# Antibody Fv variants against a DUF2508 family protein

The target is a DUF2508 family protein from Eubacteriales.

Target sequence: MKIKDAAPVQDSRKQQLLEDIARTKSALDRAYSNFENVIDPDLIDSSIYELQSIQMRYRFLLRQASLLEESS

Starting Fv, with heavy (H:) and light (L:) chains each numbered sequentially: VH: QVQLLESGGKLVKPGGSLRLSCAASGFRFRYTGMIWIRQAPGKGLEWISYINSDGSSKIYADSLMGRFTISRDNAKNSLYLQMNSLRTEDTAVYYCARGKGLDSSFFQNLGGLEHWGQGTLVTVSS VL: DIVMTQSPLSLPVTPGEPASISCRSSQSPSNSESKLYKEWYLQKPGQSPQLLIYLISLRASGVPDRFSGSGSGTDFTLKISRVEAEDAGVYYCMQILEDSATFGGGTKVEIK

Computed backbone of the complex, before any changes:
Amino acid sequence: MKIKDAAPVQDSRKQQLLEDIARTKSALDRAYSNFENVIDPDLIDSSIYELQSIQMRYRFLLRQASLLEESS
Amino acid sequence: QVQLLESGGKLVKPGGSLRLSCAASGFRFRYTGMIWIRQAPGKGLEWISYINSDGSSKIYADSLMGRFTISRDNAKNSLYLQMNSLRTEDTAVYYCARGKGLDSSFFQNLGGLEHWGQGTLVTVSS
Amino acid sequence: DIVMTQSPLSLPVTPGEPASISCRSSQSPSNSESKLYKEWYLQKPGQSPQLLIYLISLRASGVPDRFSGSGSGTDFTLKISRVEAEDAGVYYCMQILEDSATFGGGTKVEIK
């Protein structure tokens, strides 16, 4: 197989990034549902930390997507 | 499940005061930042004010010129808008709304106003 | 201050045809995360506004995939690949900054 058939790096990176964003959005939606349903005070606090962590990763991925759009 | 219900809109004379309320249910109100938005009859949407989850941060549109005060009572799951020195241009339907994110400390983390109340009409006329 | 200019102001569309609505901010946010807070709302007659698109391109829950958003910098666009009768209403763009939010003036979409 020849090297020429490799997809452009920008296209592969953009596609992977979009997939990562979609997965992280799904995780965020599930974490919000859990937060609304837990009753124990420790689990409420735990779910808040989880939401904040997922939200940080989500914003990072969106920033990366925004930077990639600017460079194209 | 999420419900927001505004109340308190009525006819008021210019220079008057009015307090609007927004009753919230179906979510953990005390962890959520809240927003007021208005729409004059036949006009577009205008953001008015934001308050974070514990009320420590409040932001107002410059067009209000310090005449409105946003507040909340987390024990009552209620959001308020105190409107003073009312003018005819304040005539509008007033909506409360909440975003998708846990708003802990900063306005831009609200992202996406997914839940809106039905609105309450304030009419300022002599 | 920030002005959000929507174009067009009125958009009559035949069912099944595509539609495109654009929005331009007079000022680009300096904060990199603020650049991401671009949103689209639909207000049907007699209803409260509903979220369609947030974070430039993400569809809100229950929004059909015929709606898509894109943009960078000061310009962002809502596209409807095939307009349906239920899509009629006024569309608003919105930008969220660190200490303010600004709606566009609205685009009335009418189904012919």

None of these binders has been made or assayed, and all structures and binding effects are predictions.

## H:G99L

H:G99L, in CDR-H3, is computed to be favorable and becomes the parent sequence. Neither glycine nor leucine holds a lasting contact with the target, but nearby H:K100 now rests against target Y32 and the H:L102 backbone gains a hydrogen bond to target Q55. H:E114 also moves near the like-charged target D29. The benefit is probably indirect, with leucine restricting a flexible loop to a useful shape.

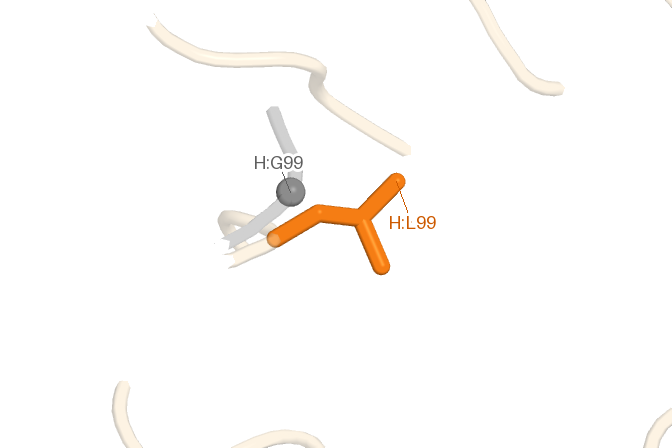
H:G99L, with no target residue near enough to draw; close-ups show the old side chain in gray, the new one in orange and target residues in blue. Each close-up shows one of several predicted models, with close polar atoms joined by dashes; only those that persist from model to model count as bonds in the text.

## H:L102F

Predicted binding is reduced by H:L102F in CDR-H3, and leucine stays. Leucine lies against target I48 and L51, with backbone hydrogen bonds to Y32 and Q55. Phenylalanine keeps the nonpolar contacts and adds F35 and Q52, but the bond to Y32 disappears. The ring may fit this patch less comfortably despite reaching more of it.

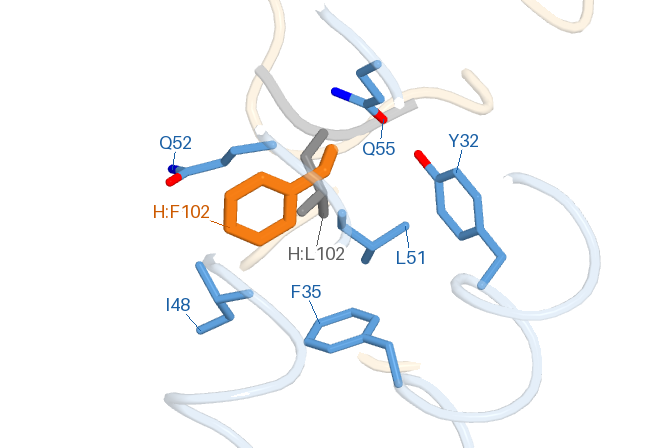
H:L102F with target Y32, F35, I48, L51, Q52 and Q55.

## H:E114Q

With H:E114Q in CDR-H3, predicted binding is essentially unchanged, so the parent sequence stands. Glutamate forms a salt bridge with target K25 but also sits near the acidic D29, and glutamine gives up both. H:K100 likewise loses its attraction to D29 and its repulsion from K25, while H:R98 gains a hydrogen bond to target Y32. These gains and losses may roughly cancel.

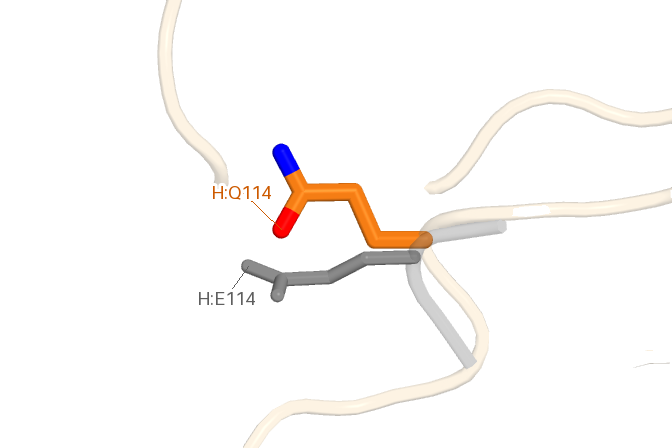
H:E114Q, with the old binder overlaid on the new pose and no target residue near enough to draw.

## H:T32N

H:T32N in CDR-H1 gives a better predicted binder and is carried forward. Threonine makes no persistent target contact, whereas asparagine just reaches target Y32. Across the interface, L:E33 comes to lie against target L62. An amide is a reasonable neighbor for a tyrosine hydroxyl, though so faint a contact explains little of the gain.

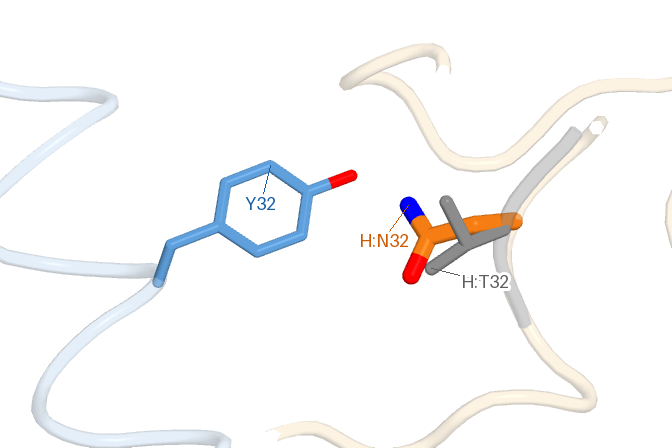
H:T32N beside target Y32.

## H:G26P/L:L55I

For H:G26P/L:L55I, in CDR-H1 and CDR-L2, predicted affinity is higher, and both mutations join the parent sequence. Proline grazes target E36 as glycine does, and isoleucine preserves leucine's contact with target L62.

The differences lie elsewhere. H:N32 now hydrogen bonds to target Y32, H:L102 meets F35 and L:S32 meets S66. The H:G101 backbone loses its bond to Y32, and L:K35 its salt bridge with target E70. Proline and a β-branched residue can each stiffen a loop, but their contributions cannot be separated here.

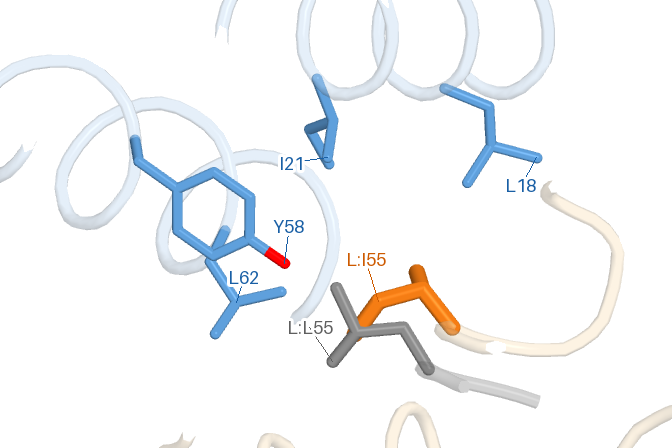
L:L55I with target L18, I21, Y58 and L62.

## H:R28M

The CDR-H1 mutation H:R28M is computed to be unfavorable and is dropped. Arginine hydrogen bonds to the backbone of target F35 and V38 while lying along F35 and I44. Methionine retains only the F35 contact, and H:L102 slips away from that ring. The likely cost is the guanidinium group, which can donate hydrogen bonds to backbone carbonyls where a helix runs into a loop.

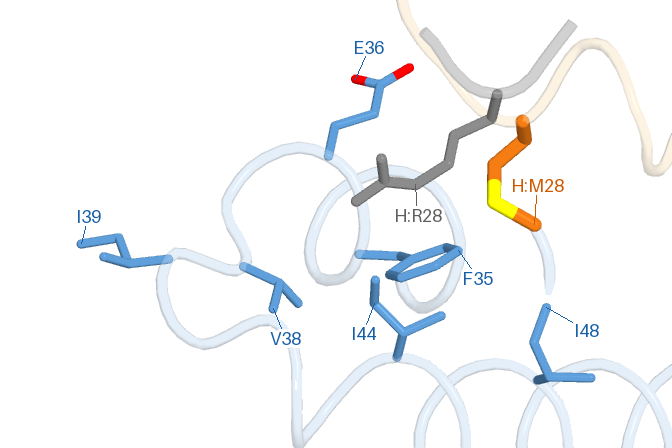
H:R28M with target F35, E36, V38, I39, I44 and I48.

## L:I56W

L:I56W in CDR-L2 makes a much poorer predicted binder and is not kept. Isoleucine only brushes target E69. Tryptophan hydrogen bonds to it and spreads across K14, L18, A65 and L68. However, L:S32, L:K35 and L:L58 lose their contacts with target S66, E69 and A22, respectively. The indole may make room for itself by displacing the surrounding light-chain loops.

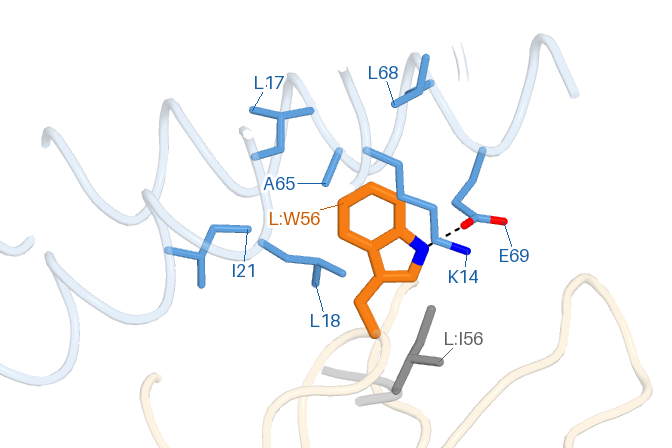
L:I56W with target K14, L17, L18, I21, A65, L68 and E69.

## H:G111Q

With H:G111Q in CDR-H3, predicted affinity is far lower, and glycine is retained. Glycine lightly touches target K25 and Y58. Glutamine presses against K25, while H:L110 loses target L28 and Q55 and H:E114 loses its salt bridge with K25. New light-chain contacts, including a salt bridge from L:K35 to target E70, do not compensate. The loop seems to need glycine's small size or backbone freedom here.

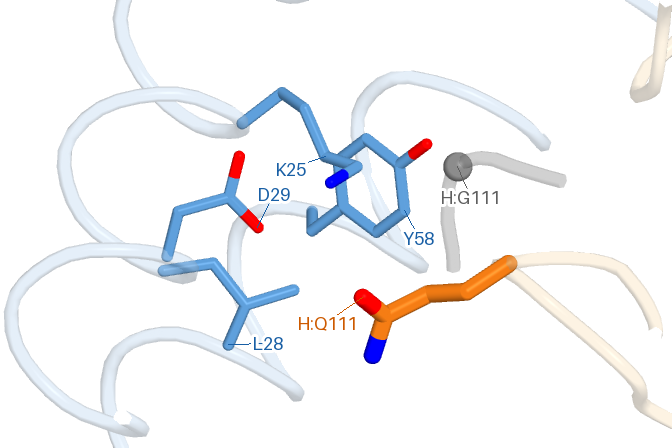
H:G111Q with target K25, L28, D29 and Y58.

## L:L58W

L:L58W, in CDR-L2, is computed to be strongly unfavorable, leaving the parent sequence in place. Leucine fits a nonpolar helical patch of target L18, I21 and A22. Tryptophan keeps A22 and reaches K25 but leaves L18 and I21, and contacts around target E69 and E70 rearrange. The broad ring apparently cannot settle where the branched aliphatic side chain does.

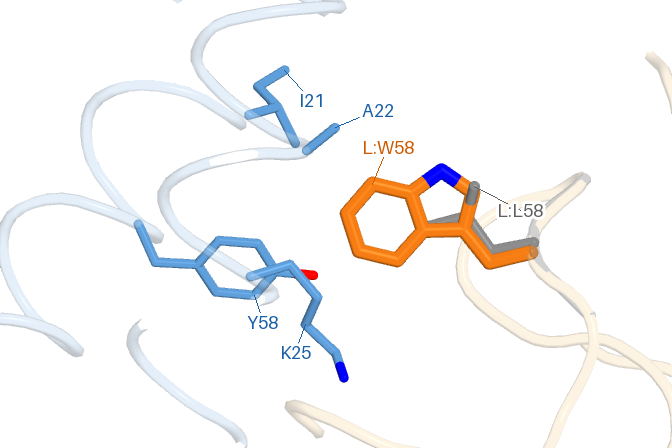
L:L58W with target I21, A22, K25 and Y58, the old binder overlaid on the new pose.

## H:L110K/L:Y37F

Combining H:L110K in CDR-H3 with L:Y37F in CDR-L1 reduces predicted binding, and neither is kept. Leucine covers target L28, Q55 and Y58. Lysine shifts to Y58 and L62, with a backbone hydrogen bond to Y58. Removing the L:Y37 hydroxyl eliminates its hydrogen bond to target R59, and the remaining ring only skims L62. H:Q108 also leaves R59. Either the lost nonpolar fit or the lost polar contact could be responsible.

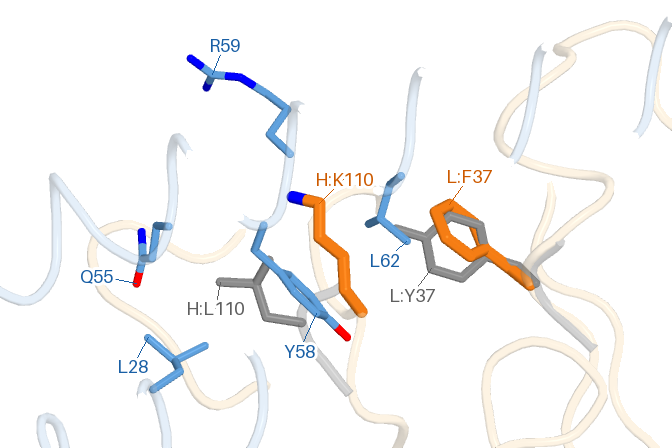
H:L110K/L:Y37F with target L28, Q55, Y58, R59 and L62.

## H:G101F

H:G101F in CDR-H3 sharply lowers predicted affinity and is set aside. Glycine has only glancing contact with target Y32 and Q55. Phenylalanine occupies L28, Q55 and Y58, the surface that H:L110 covers in the parent sequence. H:L110 in turn loses L28 and Q55, and H:Q108 loses target R59. The ring appears to compete with its own loop for a site that is already filled.

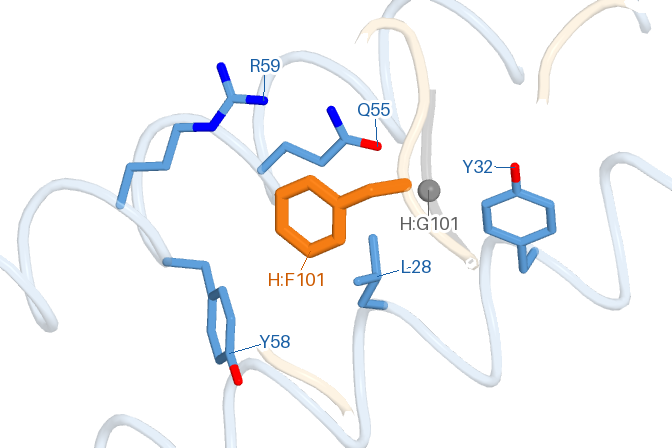
H:G101F with target L28, Y32, Q55, Y58 and R59.

## H:Y31K

The H:Y31K variant, altered in CDR-H1, is a poorer predicted binder, so tyrosine remains. Its ring spans target F35 and I48, whereas lysine reaches only F35. More distant contacts with target R59, S66 and E69 also drop out. A flexible, charged chain is probably a weak substitute for an aromatic face on this hydrophobic patch.

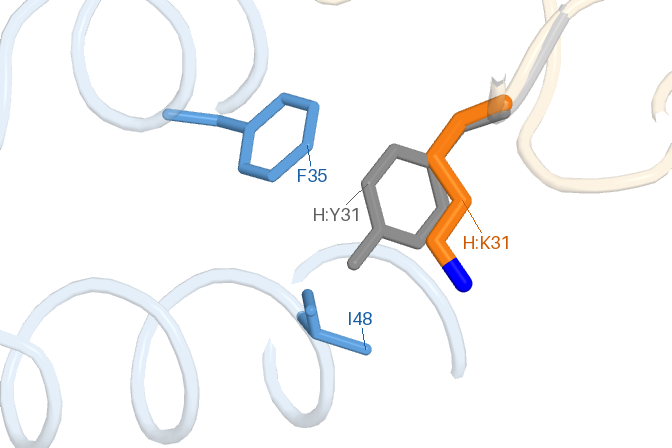
H:Y31K with target F35 and I48.

## L:S32T

L:S32T in CDR-L1 leaves predicted binding about the same and is not adopted. Serine sits against target S66 and E70, and threonine keeps only E70. The position seems to tolerate another small hydroxyl side chain, with little depending on the S66 contact alone.

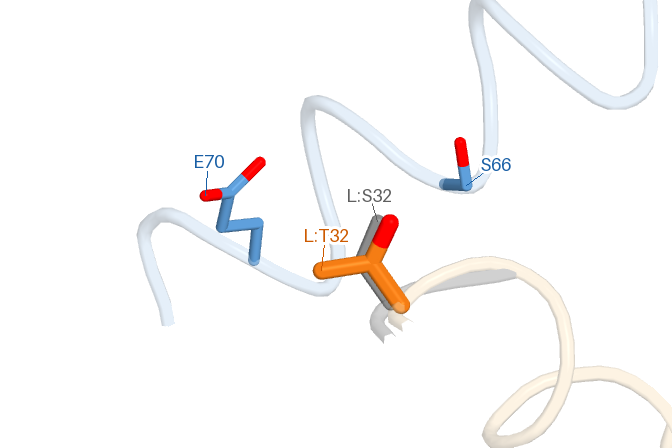
L:S32T with target S66 and E70.

## L:S32N/L:Y54F

The pair L:S32N/L:Y54F, in CDR-L1 and the framework, is computed to be unfavorable and is discarded. Asparagine exchanges serine's fit against target S66 and E70 for a hydrogen bond to E70. Phenylalanine lies against target K25 just as tyrosine does. H:Q108 loses target R59, and L:K35 loses E69. These contacts do not reveal which mutation carries the cost.

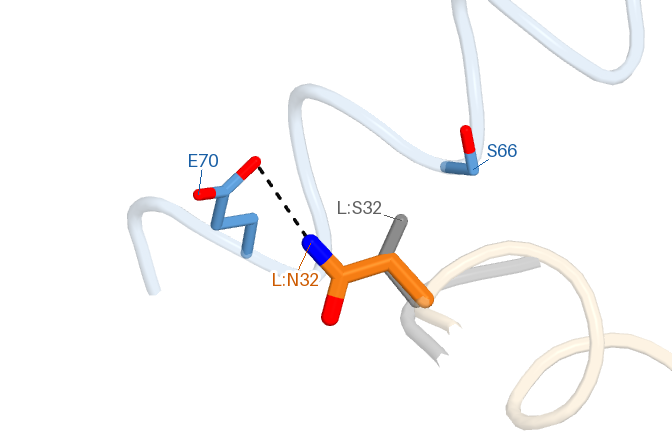
L:S32N with target S66 and E70.

## H:L110V/L:K35R

For H:L110V/L:K35R, in CDR-H3 and CDR-L1, predicted affinity hardly moves, and the parent sequence is kept. Valine preserves leucine's contacts with target L28 and Y58, trading Q55 for K25. Arginine loses lysine's contact with target E69 and finds no stable replacement. A smaller aliphatic residue looks acceptable at H:110 and the E69 contact looks dispensable, although opposing effects could be masking each other.

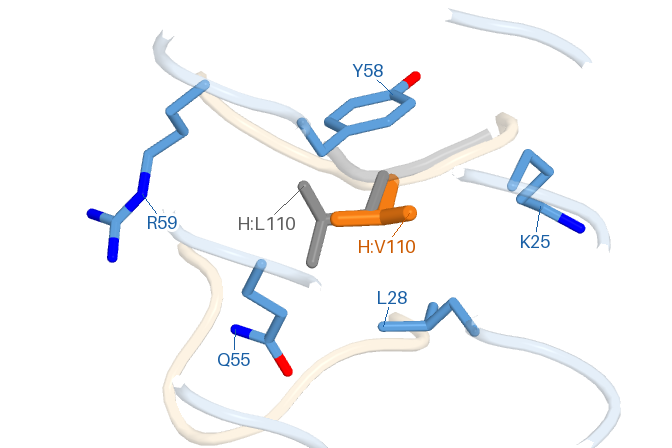
H:L110V with target K25, L28, Q55, Y58 and R59.

## H:G111L

Predicted binding is greatly reduced with H:G111L in CDR-H3, which is not carried forward. Where glycine skims target K25 and Y58, leucine lies firmly against both and adds L28. Meanwhile L:S32 loses target S66 and L:K35 loses E69. Since polar glutamine and nonpolar leucine both fare badly here, size or backbone geometry is a likelier cause than polarity.

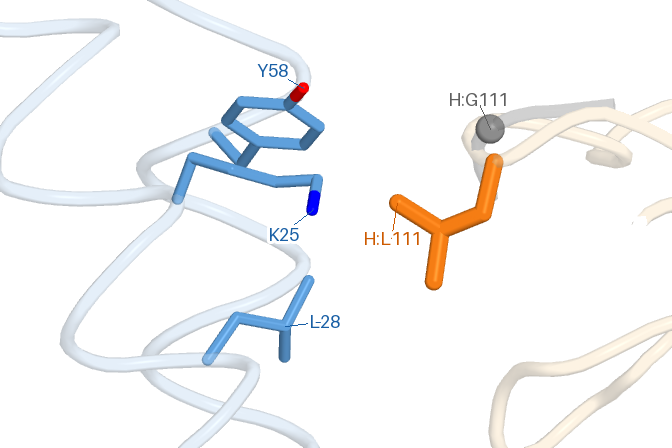
H:G111L with target K25, L28 and Y58, the old binder overlaid on the new pose.

## H:L102N/H:L110E

The double CDR-H3 mutation H:L102N/H:L110E has lower predicted affinity, and both leucines stay. Asparagine touches only target Q55, giving up F35, I48, L51 and the backbone hydrogen bond to Q55. Glutamate keeps the H:L110 contacts with target L28, Q55 and Y58 and hydrogen bonds to Y32 and Q55, while H:N32 loses its bond to Y32. Uncovering the hydrophobic patch is a plausible cost, as is partly burying a carboxylate, but neither is isolated.

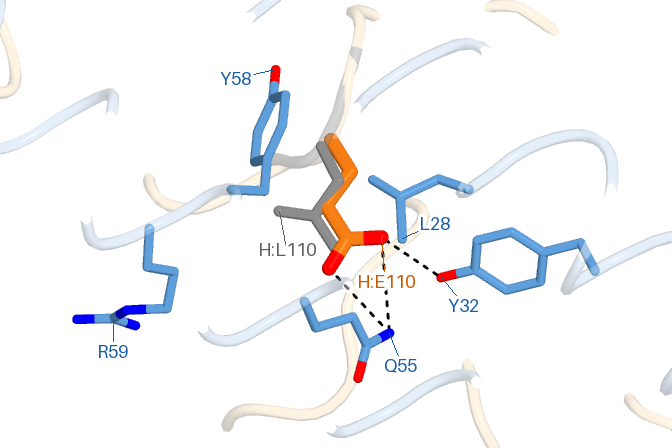
H:L110E with target L28, Y32, Q55, Y58 and R59.

## H:E114Q/L:S32D

H:E114Q/L:S32D, in CDR-H3 and CDR-L1, yields a far poorer predicted binder and is not kept. Glutamine reduces the salt bridge with target K25 to a faint touch and removes the repulsion from D29. Aspartate, replacing serine against target S66 and E70, gains a backbone hydrogen bond to S66 but puts a negative charge beside E70. Because H:E114Q alone is roughly neutral, that repulsion is the likelier cause, though the single mutation is modelled on an earlier parent sequence.

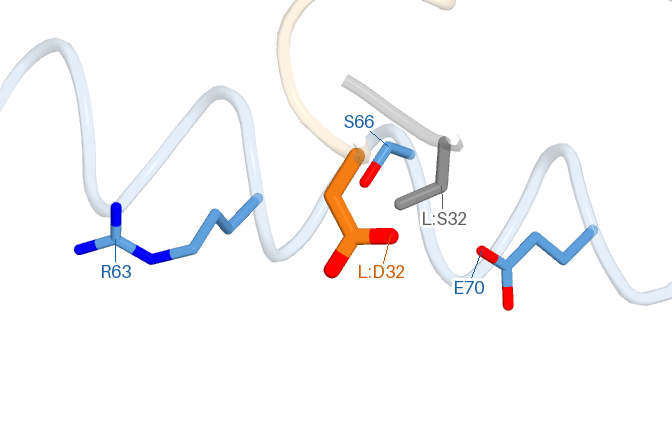
L:S32D with target R63, S66 and E70, the old binder overlaid on the new pose.

## The resulting design

The best design carries H:G26P/H:T32N/H:G99L/L:L55I. Its predicted binding is greatly improved over the starting Fv, and its interface is modelled with confidence.

Final sequence: VH: QVQLLESGGKLVKPGGSLRLSCAASPFRFRYNGMIWIRQAPGKGLEWISYINSDGSSKIYADSLMGRFTISRDNAKNSLYLQMNSLRTEDTAVYYCARLKGLDSSFFQNLGGLEHWGQGTLVTVSS VL: DIVMTQSPLSLPVTPGEPASISCRSSQSPSNSESKLYKEWYLQKPGQSPQLLIYIISLRASGVPDRFSGSGSGTDFTLKISRVEAEDAGVYYCMQILEDSATFGGGTKVEIK

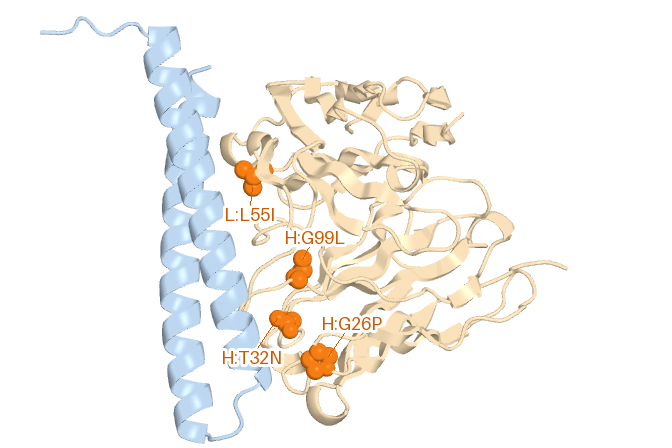
The final complex, with the target in pale blue, the binder in pale orange and side chains that differ from the start as orange spheres.

## What this target wants from a binder

The predictions favor well-fitted nonpolar side chains along the target's helices. Target F35, I48 and L51 suit an aromatic residue at H:31 and leucine at H:102. Target L28 and Y58 suit leucine, or perhaps valine, at H:110, and L18, I21 and A22 suit leucine at L:58. Around target L62, the final model places L:L36, L:Y37 and L:I55.

Among polar contacts, the clearest preference is for arginine at H:28, bonding to the backbone of target F35 and V38. Asparagine is favored at H:32, beside target Y32, and serine or threonine at L:32. The model also pairs L:Y37 and L:E33 with target R59, H:R98 with E36 and H:K100 with D29, though these are not varied individually. The H:E114 salt bridge with target K25 appears to add little.

Loop shape seems to matter too: the predictions favor H:L99 and the H:P26/L:I55 pair, although those side chains add no new target contact. They argue against replacing H:G101 or H:G111 with a large residue, against tryptophan at L:56 or L:58, and probably against an acidic side chain next to target E70. On this surface, extra contacts from a bulky residue repeatedly come with lost contacts elsewhere and lower predicted affinity.